Designing a minibinder for an Lrp/AsnC family regulator

The target, an Lrp/AsnC family transcriptional regulator from Sphingomonadales: MLARSVPLSASAVTRRVRRLRSEGFIAADVAMLAPKLTARRLRALVRVQVHEHAEERGIAALRASLAAEDAVQMILDVAGADDLAVLVCVRDMADYNALAERLFQNEPAVRRYETSFIKRVHKQVRW

The starting binder, 88 residues long: SNRWRGQLRDRDGRVLWELPPVDPNDLQVYVEEDEILLDLPASGLRYIIDFGDDEVTVRDGETLEEIARYPSEDGSDDYVLVFTNDNR

This is the structural model for those sequences.
Amino acid sequence: MLARSVPLSASAVTRRVRRLRSEGFIAADVAMLAPKLTARRLRALVRVQVHEHAEERGIAALRASLAAEDAVQMILDVAGADDLAVLVCVRDMADYNALAERLFQNEPAVRRYETSFIKRVHKQVRW
Amino acid sequence: SNRWRGQLRDRDGRVLWELPPVDPNDLQVYVEEDEILLDLPASGLRYIIDFGDDEVTVRDGETLEEIARYPSEDGSDDYVLVFTNDNR
């Protein structure tokens, strides 16, 4: 029996992306999701927490690995409990699993990651 | 070895509904408008999560019977499906 009011579109992760979009500061980065190839798309917002003791060199290497991936559309340093927010666009779950295993699961700097599959993009603005 | 915790959460992070532990290699996700279909063929499980204006519902994807319903008083879209993996 859950009767509490909650705001529109408010996953913790989805709400953060939506708020940044409505504030106009970061909407361009979110709008860099690339629908151009017309292949079927599975899009995800990935929140990543690194270990507190992770060295900056290891974190920089993670960012560089993420930047080298064609499927990665946006990499954000974020404030709060998580350290990175990453937008990815892949064909299917097999591609996402391979990507996540390579970039997050097998990355010693990553303590934890959460995946939210994106239902709908309400606004995209080019950066 | 690699398992994901799949959870439907409200805006406060409260877990409303949780999948059994998910093998990512068994999970297929299909996103249609305001619906997410979760298919786990090796486990024999299928779920439809419908994100409506006033509520989210979870249905068995084979029988279409309602498993759960979580209404929202103000008609907002406050629910999220999240898959979490800890590297510990």

The site centres on a target strand, R111 to F117, with which the binder's eighth strand pairs. Nearby, the target offers helical M93, Y96, N97 and Q105, and positively charged R40, K119 and R120 in loops. Nothing here is measured in a lab: structures and outcomes alike are computed predictions. Below, residues are the binder's unless assigned to the target.

Round 1. Loop residue E33 grazes target K119, and F51 rests against it. Do E33D and F51W damage the interface? Result: No, they likely benefit predicted binding, and both are kept. W51 stays against target K119, while D33 lightly reaches target R120 too. The pose moves, and neither change can be credited alone.

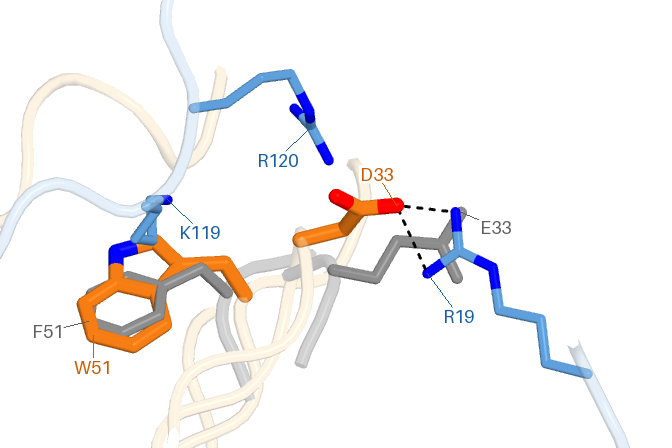
E33D and F51W near target K119 and R120, with old side chains gray, new ones orange and target residues blue. The close-ups each come from a single predicted structure, whose polar contacts are dashed; the text goes by what most predictions agree on, which may be fewer bonds.

Round 2. E32 has no steady partner, I36 leans on target K119, and F83 pairs backbones with target T115 while touching target F117. Are E32F, I36W and F83Y a help, a hindrance or neither? Result: A large predicted hindrance. The binder cannot be placed reliably, so contacts offer no explanation.

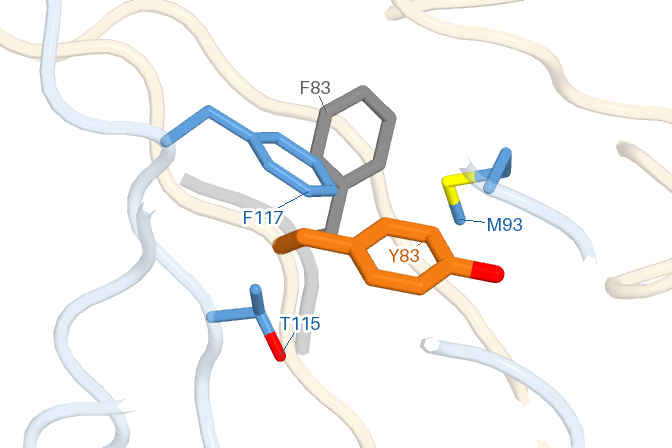
F83Y laid onto the earlier pose, near target M93, T115 and F117.

Round 3. Q28 brushes target M93, and F83 lies against target F117. Is Q28R with F83M better, worse or the same as the running best? Result: Worse, as modelled. M83 keeps the old contacts, but W4 loses target M93, Y96 and Y113, so the cost may lie in the altered pose.

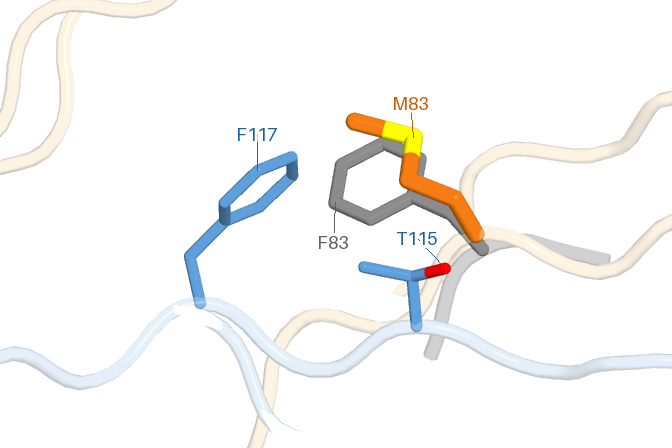
F83M beside target T115 and F117.

Round 4. Loop residue P41 lacks a steady contact, while F83 meets target T115 and F117. Is P41F with F83Q worth pursuing? Result: No, it is predicted to bind far worse. Q83 retains both partners and F41 skims target P7. W4 again loses its hold and R88 approaches like-charged target R111, either of which may hurt.

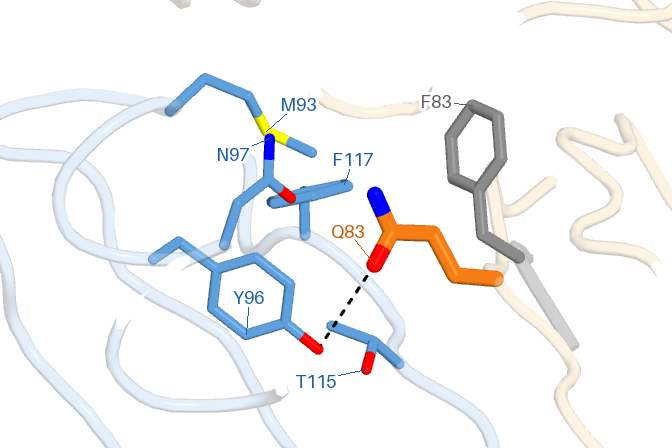
F83Q with target M93, Y96, T115 and F117.

Round 5. Strand residues Y30 and R46 have no lasting target contact. Is binding preserved, improved or reduced following Y30V and R46K? Result: Roughly preserved in the prediction, and the running best stays. Neither replacement engages the target, which probably explains the tolerance.

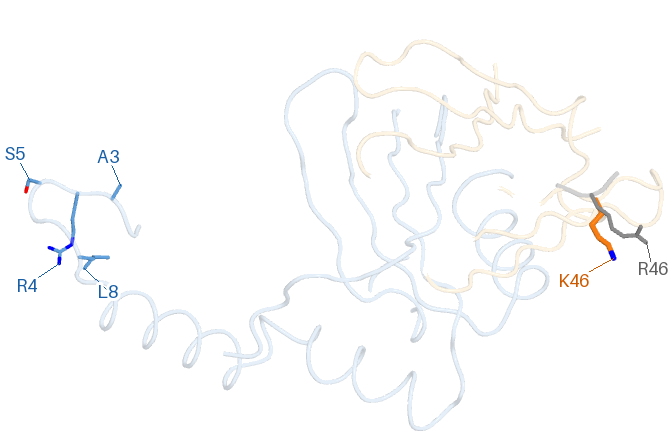
R46K with target R4, S5 and L8.

Round 6. W4 sits against target M93 and Y96 and hydrogen-bonds to target Y113. P41 is unengaged, and loop residue N87 bonds to target F104, Q105, V110 and R111. Does the W4L, P41Y and N87H variant bind less or more avidly than the running best? Result: Less avidly, by prediction. L4 only grazes target M93, and Y41 finds no partner. H87 keeps the bonds to the target backbone but loses the one to target Q105's side chain. That loss and the missing tryptophan ring are plausible causes.

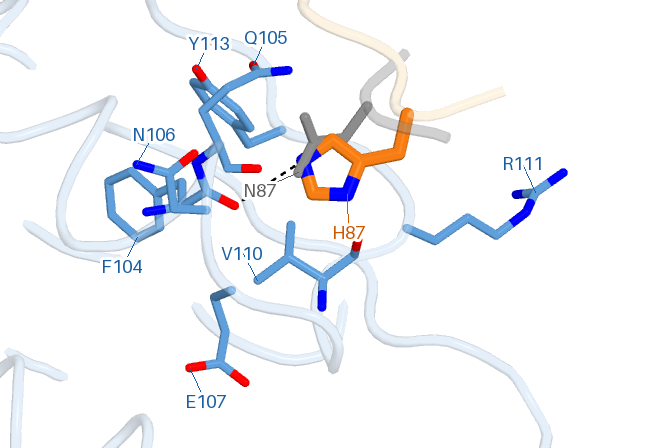
N87H among target F104, Q105, V110 and R111.

Round 7. W4 contacts target M93, Y96 and Y113, while N85 hydrogen-bonds to target Q105 and pairs with target Y113. Do W4L and N85L damage the interface? Result: Yes, predicted binding suffers greatly. L4 has no steady contact. L85 keeps the pairing, but its nonpolar side chain cannot hydrogen-bond to target Q105. The losses may compound.

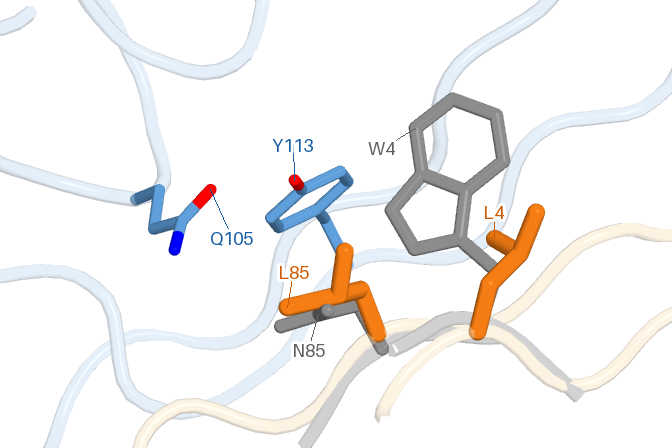
N85L and W4L with target Q105 and Y113.

Round 8. E32 and L40 lack steady partners, whereas N85 bonds to target Q105 and Y113. What is the verdict on E32D, L40M and N85L: help, hindrance or neither? Result: Neither, really, as computed, and none is kept. D32 forms a salt bridge with target R40, M40 stays unengaged, and L85 merely rests on target Q105. The new bridge may offset the lost hydrogen bonds.

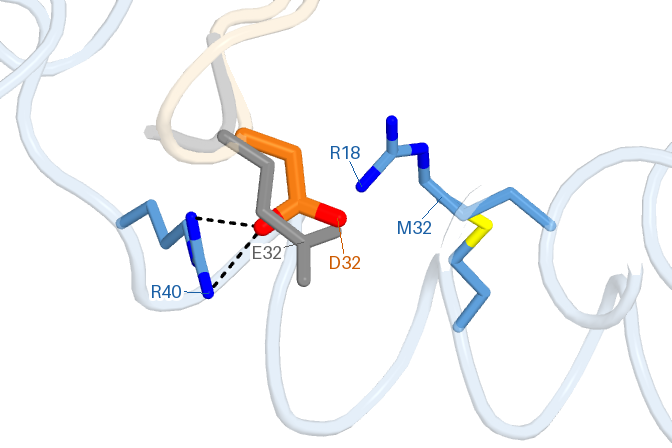
E32D with target R18, M32 and R40.

Round 9. Y30 and E32, on the third strand, make no regular target contact. Is Y30F with E32A better, worse or the same as the running best? Result: About the same in the model, so neither is adopted. F30 remains unengaged and A32 just brushes target R40, suggesting little is gained or lost.

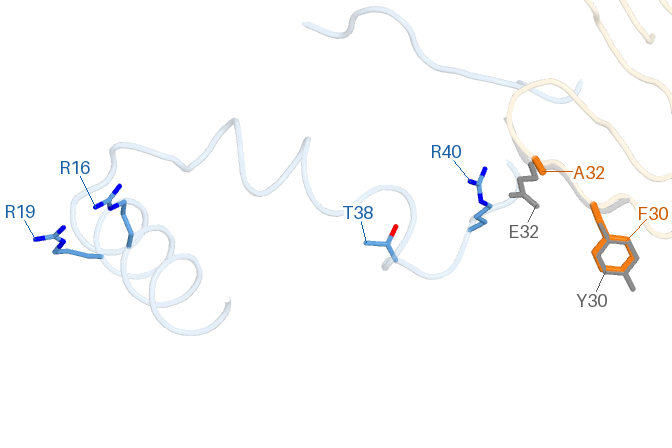
E32A and Y30F with target T38 and R40.

Round 10. N25 skims target N97, Y30 is unengaged, and L81 lightly meets target T115, S116 and F117. Is the N25T, Y30F and L81Q variant worth pursuing? Result: No, it is expected to bind worse. T25 still skims target N97, F30 reaches target R40, and Q81 makes a backbone hydrogen bond with target S116. However, W4 and L27 come off target M93, and losing that hydrophobic packing may outweigh the gains.

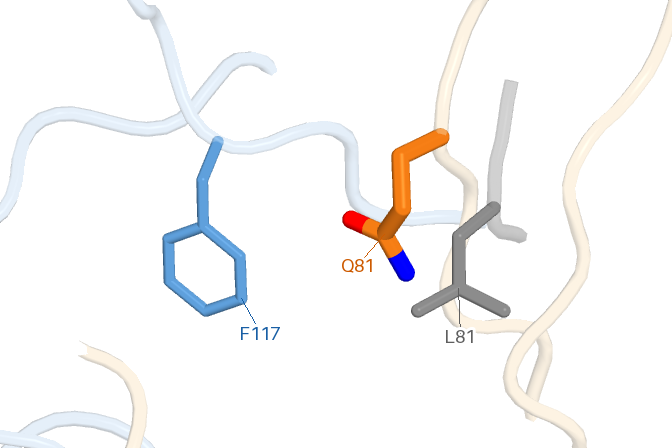
L81Q beside target F117.

Round 11. N2 hydrogen-bonds to target Q105, while E32 and D50 have no steady partners. Is binding preserved, improved or reduced following N2H, E32D and D50E? Result: Improved, by prediction, and all three are carried forward. H2 touches target Q105 without the bond, and D32 is unengaged here. Salt bridges appear from the longer E50 to target R15 and from E35 to target R18, so charge pairing may explain the gain.

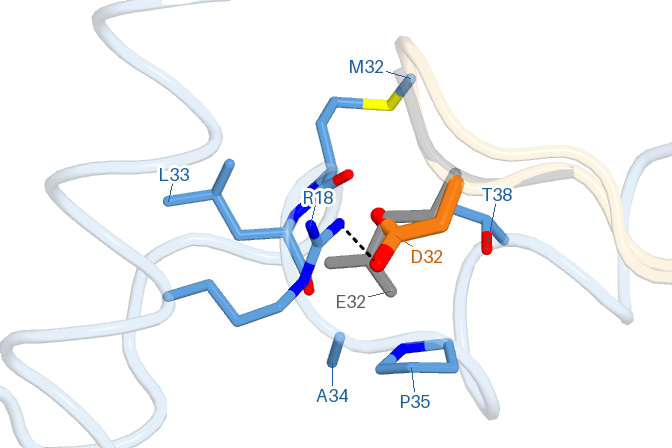
E32D with target R18, M32 and T38.

Round 12. L81 grazes the target strand, N85 bonds to target Q105 and Y113, and D86 forms a salt bridge with target R112. Do L81H, N85W and D86W damage the interface? Result: Yes, modelled binding suffers badly. H81 meets target S116 and W86 meets target Q105, but the bridge and position 85's hydrogen bonds vanish. Adjacent tryptophans may be too bulky for this polar stretch.

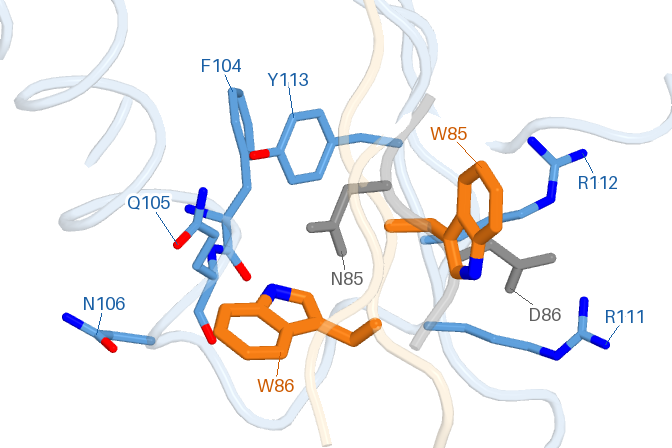
N85W and D86W near target Q105, R112 and Y113.

Round 13. D33 brushes target A10, K119 and R120, and V82 touches target E114. T84 lies against target R112 and E114, hydrogen-bonding to the latter. Are D33W, V82L and T84Y a help, a hindrance or neither? Result: A major hindrance, as predicted. W33 rests on target R16, and L82 and Y84 on target E114. The threonine's bond and the salt bridges of R9 and E35 disappear, suggesting that bulk replaces these polar links poorly.

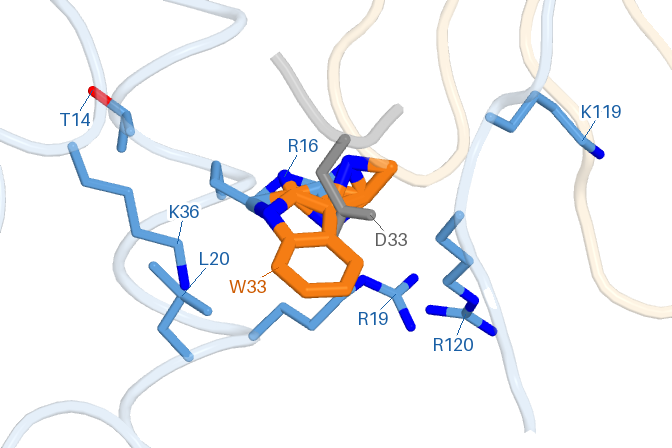
D33W with target R16, K119 and R120.

Round 14. E55 is unengaged, and F83 pairs with target T115 beside target F117. Is E55D with F83Q better, worse or the same as the running best? Result: Better in the prediction, and both are kept. D55 finds no partner, but Q83 now pairs with target Y113, implying that the strand slides by two residues. V31 gains target F117, D78 bonds to target S116, and V80 meets target E114. These gains seem to outweigh W4 leaving target M93 and Y96 and E35 losing its bridge. F83Q brings no such slide in round 4, so its effect apparently depends on the surrounding sequence.

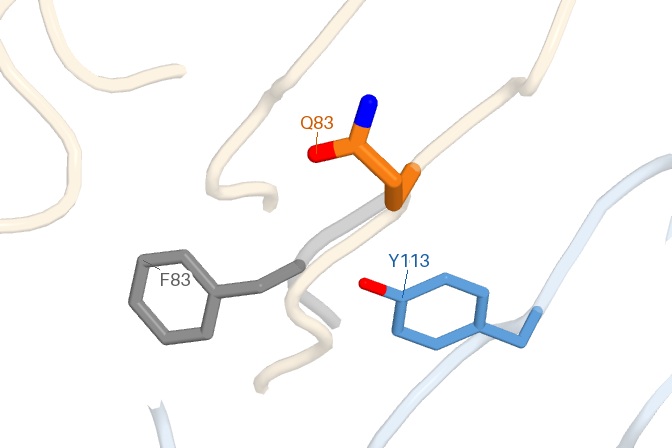
F83Q beside target Y113.

Round 15. N25 grazes target N97, W51 rests on target K119, and Y79 skims the target strand. Is the N25H, W51F and Y79F variant worth pursuing? Result: Yes, it is predicted to bind better and becomes the running best. H25 settles against target N97 and hydrogen-bonds to target E101, while F51 and F79 keep their predecessors' contacts. Histidine's reach to the helix may contribute, though no variant isolates it.

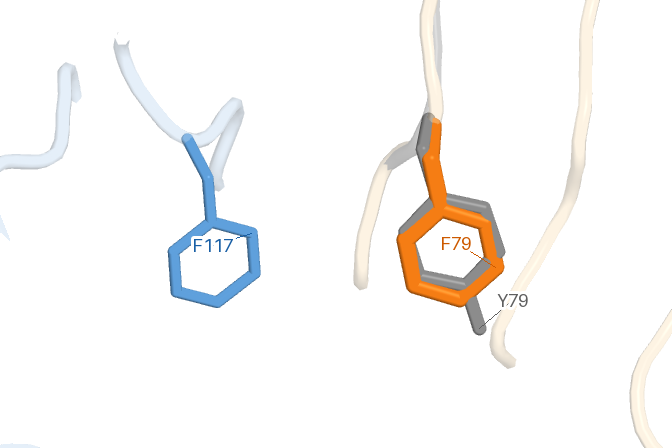
Y79F beside target F117.

Round 16. D32 now has a salt bridge with target R40, and Q83 pairs with target Y113. Is binding preserved, improved or reduced following D32W and Q83Y? Result: About preserved, as modelled, and neither is kept. W32 trades the bridge for target P35 and A39, which Y30 also reaches. Y83 holds the pairing and bonds to target Q105. Gains and losses appear to balance.

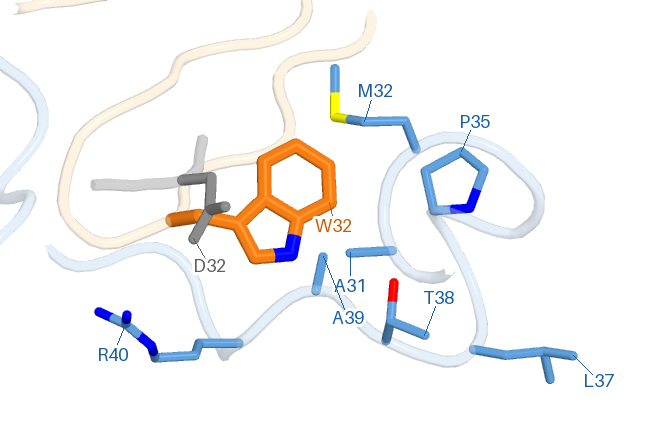
D32W near target P35, A39 and R40.

Round 17. F51 lies against target K119, and V80 against target E114. Does F51E with V80H bind less or more avidly than the running best? Result: Far less avidly, as computed. E51 forms a salt bridge with target K119 and H80 bonds to target S116, but D34 loses its bridge to target R120 and D78 its bond to target S116. The new polar links may simply displace existing ones while sacrificing packing.

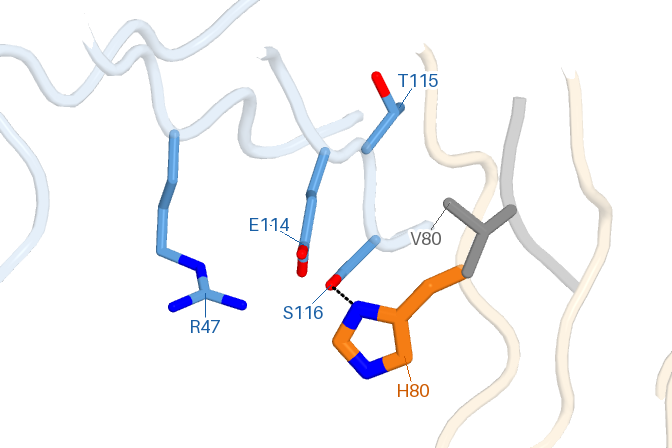
V80H with target R47, E114 and S116.

Round 18. V31 touches target F117 and K119, D34 bridges to target R120, and D78 bonds to target S116. Do V31L, D34Q and D78S damage the interface? Result: Yes, predicted binding suffers severely. L31 keeps its partners and adds a backbone bond with target R40, but Q34 turns to target R19, S78 disengages, and D32 loses its bridge. Although D33 takes over target R120, removing two acids from this basic site probably hurts.

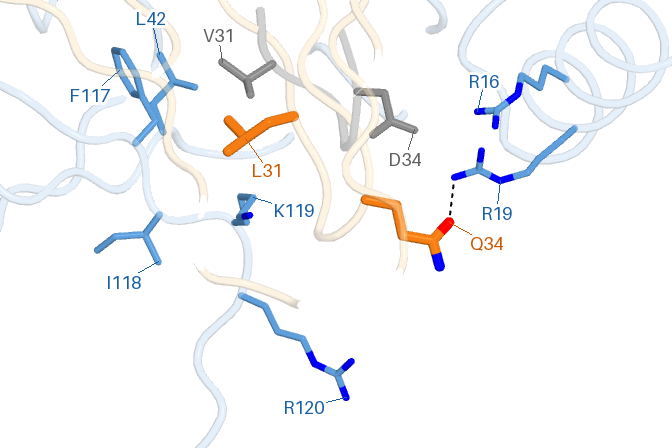
V31L and D34Q with target R19, F117, K119 and R120.

The overall best is the round 15 design, with a confidently modelled interface and far better predicted binding than the start. It carries N2H, N25H, E32D, E33D, D50E, E55D, Y79F and F83Q.

Its sequence: SHRWRGQLRDRDGRVLWELPPVDPHDLQVYVDDDEILLDLPASGLRYIIEFGDDDVTVRDGETLEEIARYPSEDGSDDFVLVQTNDNR

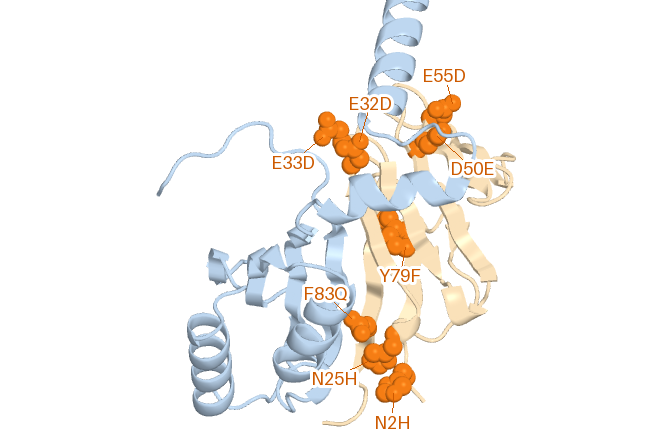
The final complex, with the target pale blue, the binder pale orange and side chains that differ from the start as orange spheres.

What does this target want from a binder? The predictions favor a strand whose L81, Q83 and N85 pair backbones with target T115, Y113 and R111. Glutamine suits position 83 in this alignment, and tyrosine is tolerated alongside D32W. Around the strand, compact V80 and V82 and positively charged R9 meet target E114, while D78 hydrogen-bonds to target S116.

They also favor hydrophobic side chains at 27, 29, 31 and 81 over target M93 and F117, and an aromatic ring at 51 against target K119. Acids at 32 to 34 complement target R40 and R120, though added packing can apparently replace the bridge at 32. Histidine at 25 reaches target N97 and E101.

Variants that crowd positions 82 and 84 or 85 and 86 with larger residues, make 51 and 80 polar, or remove the acids at 34 and 78 fare far worse. Because these changes come in groups, the predictions argue against the combinations more firmly than against any single residue.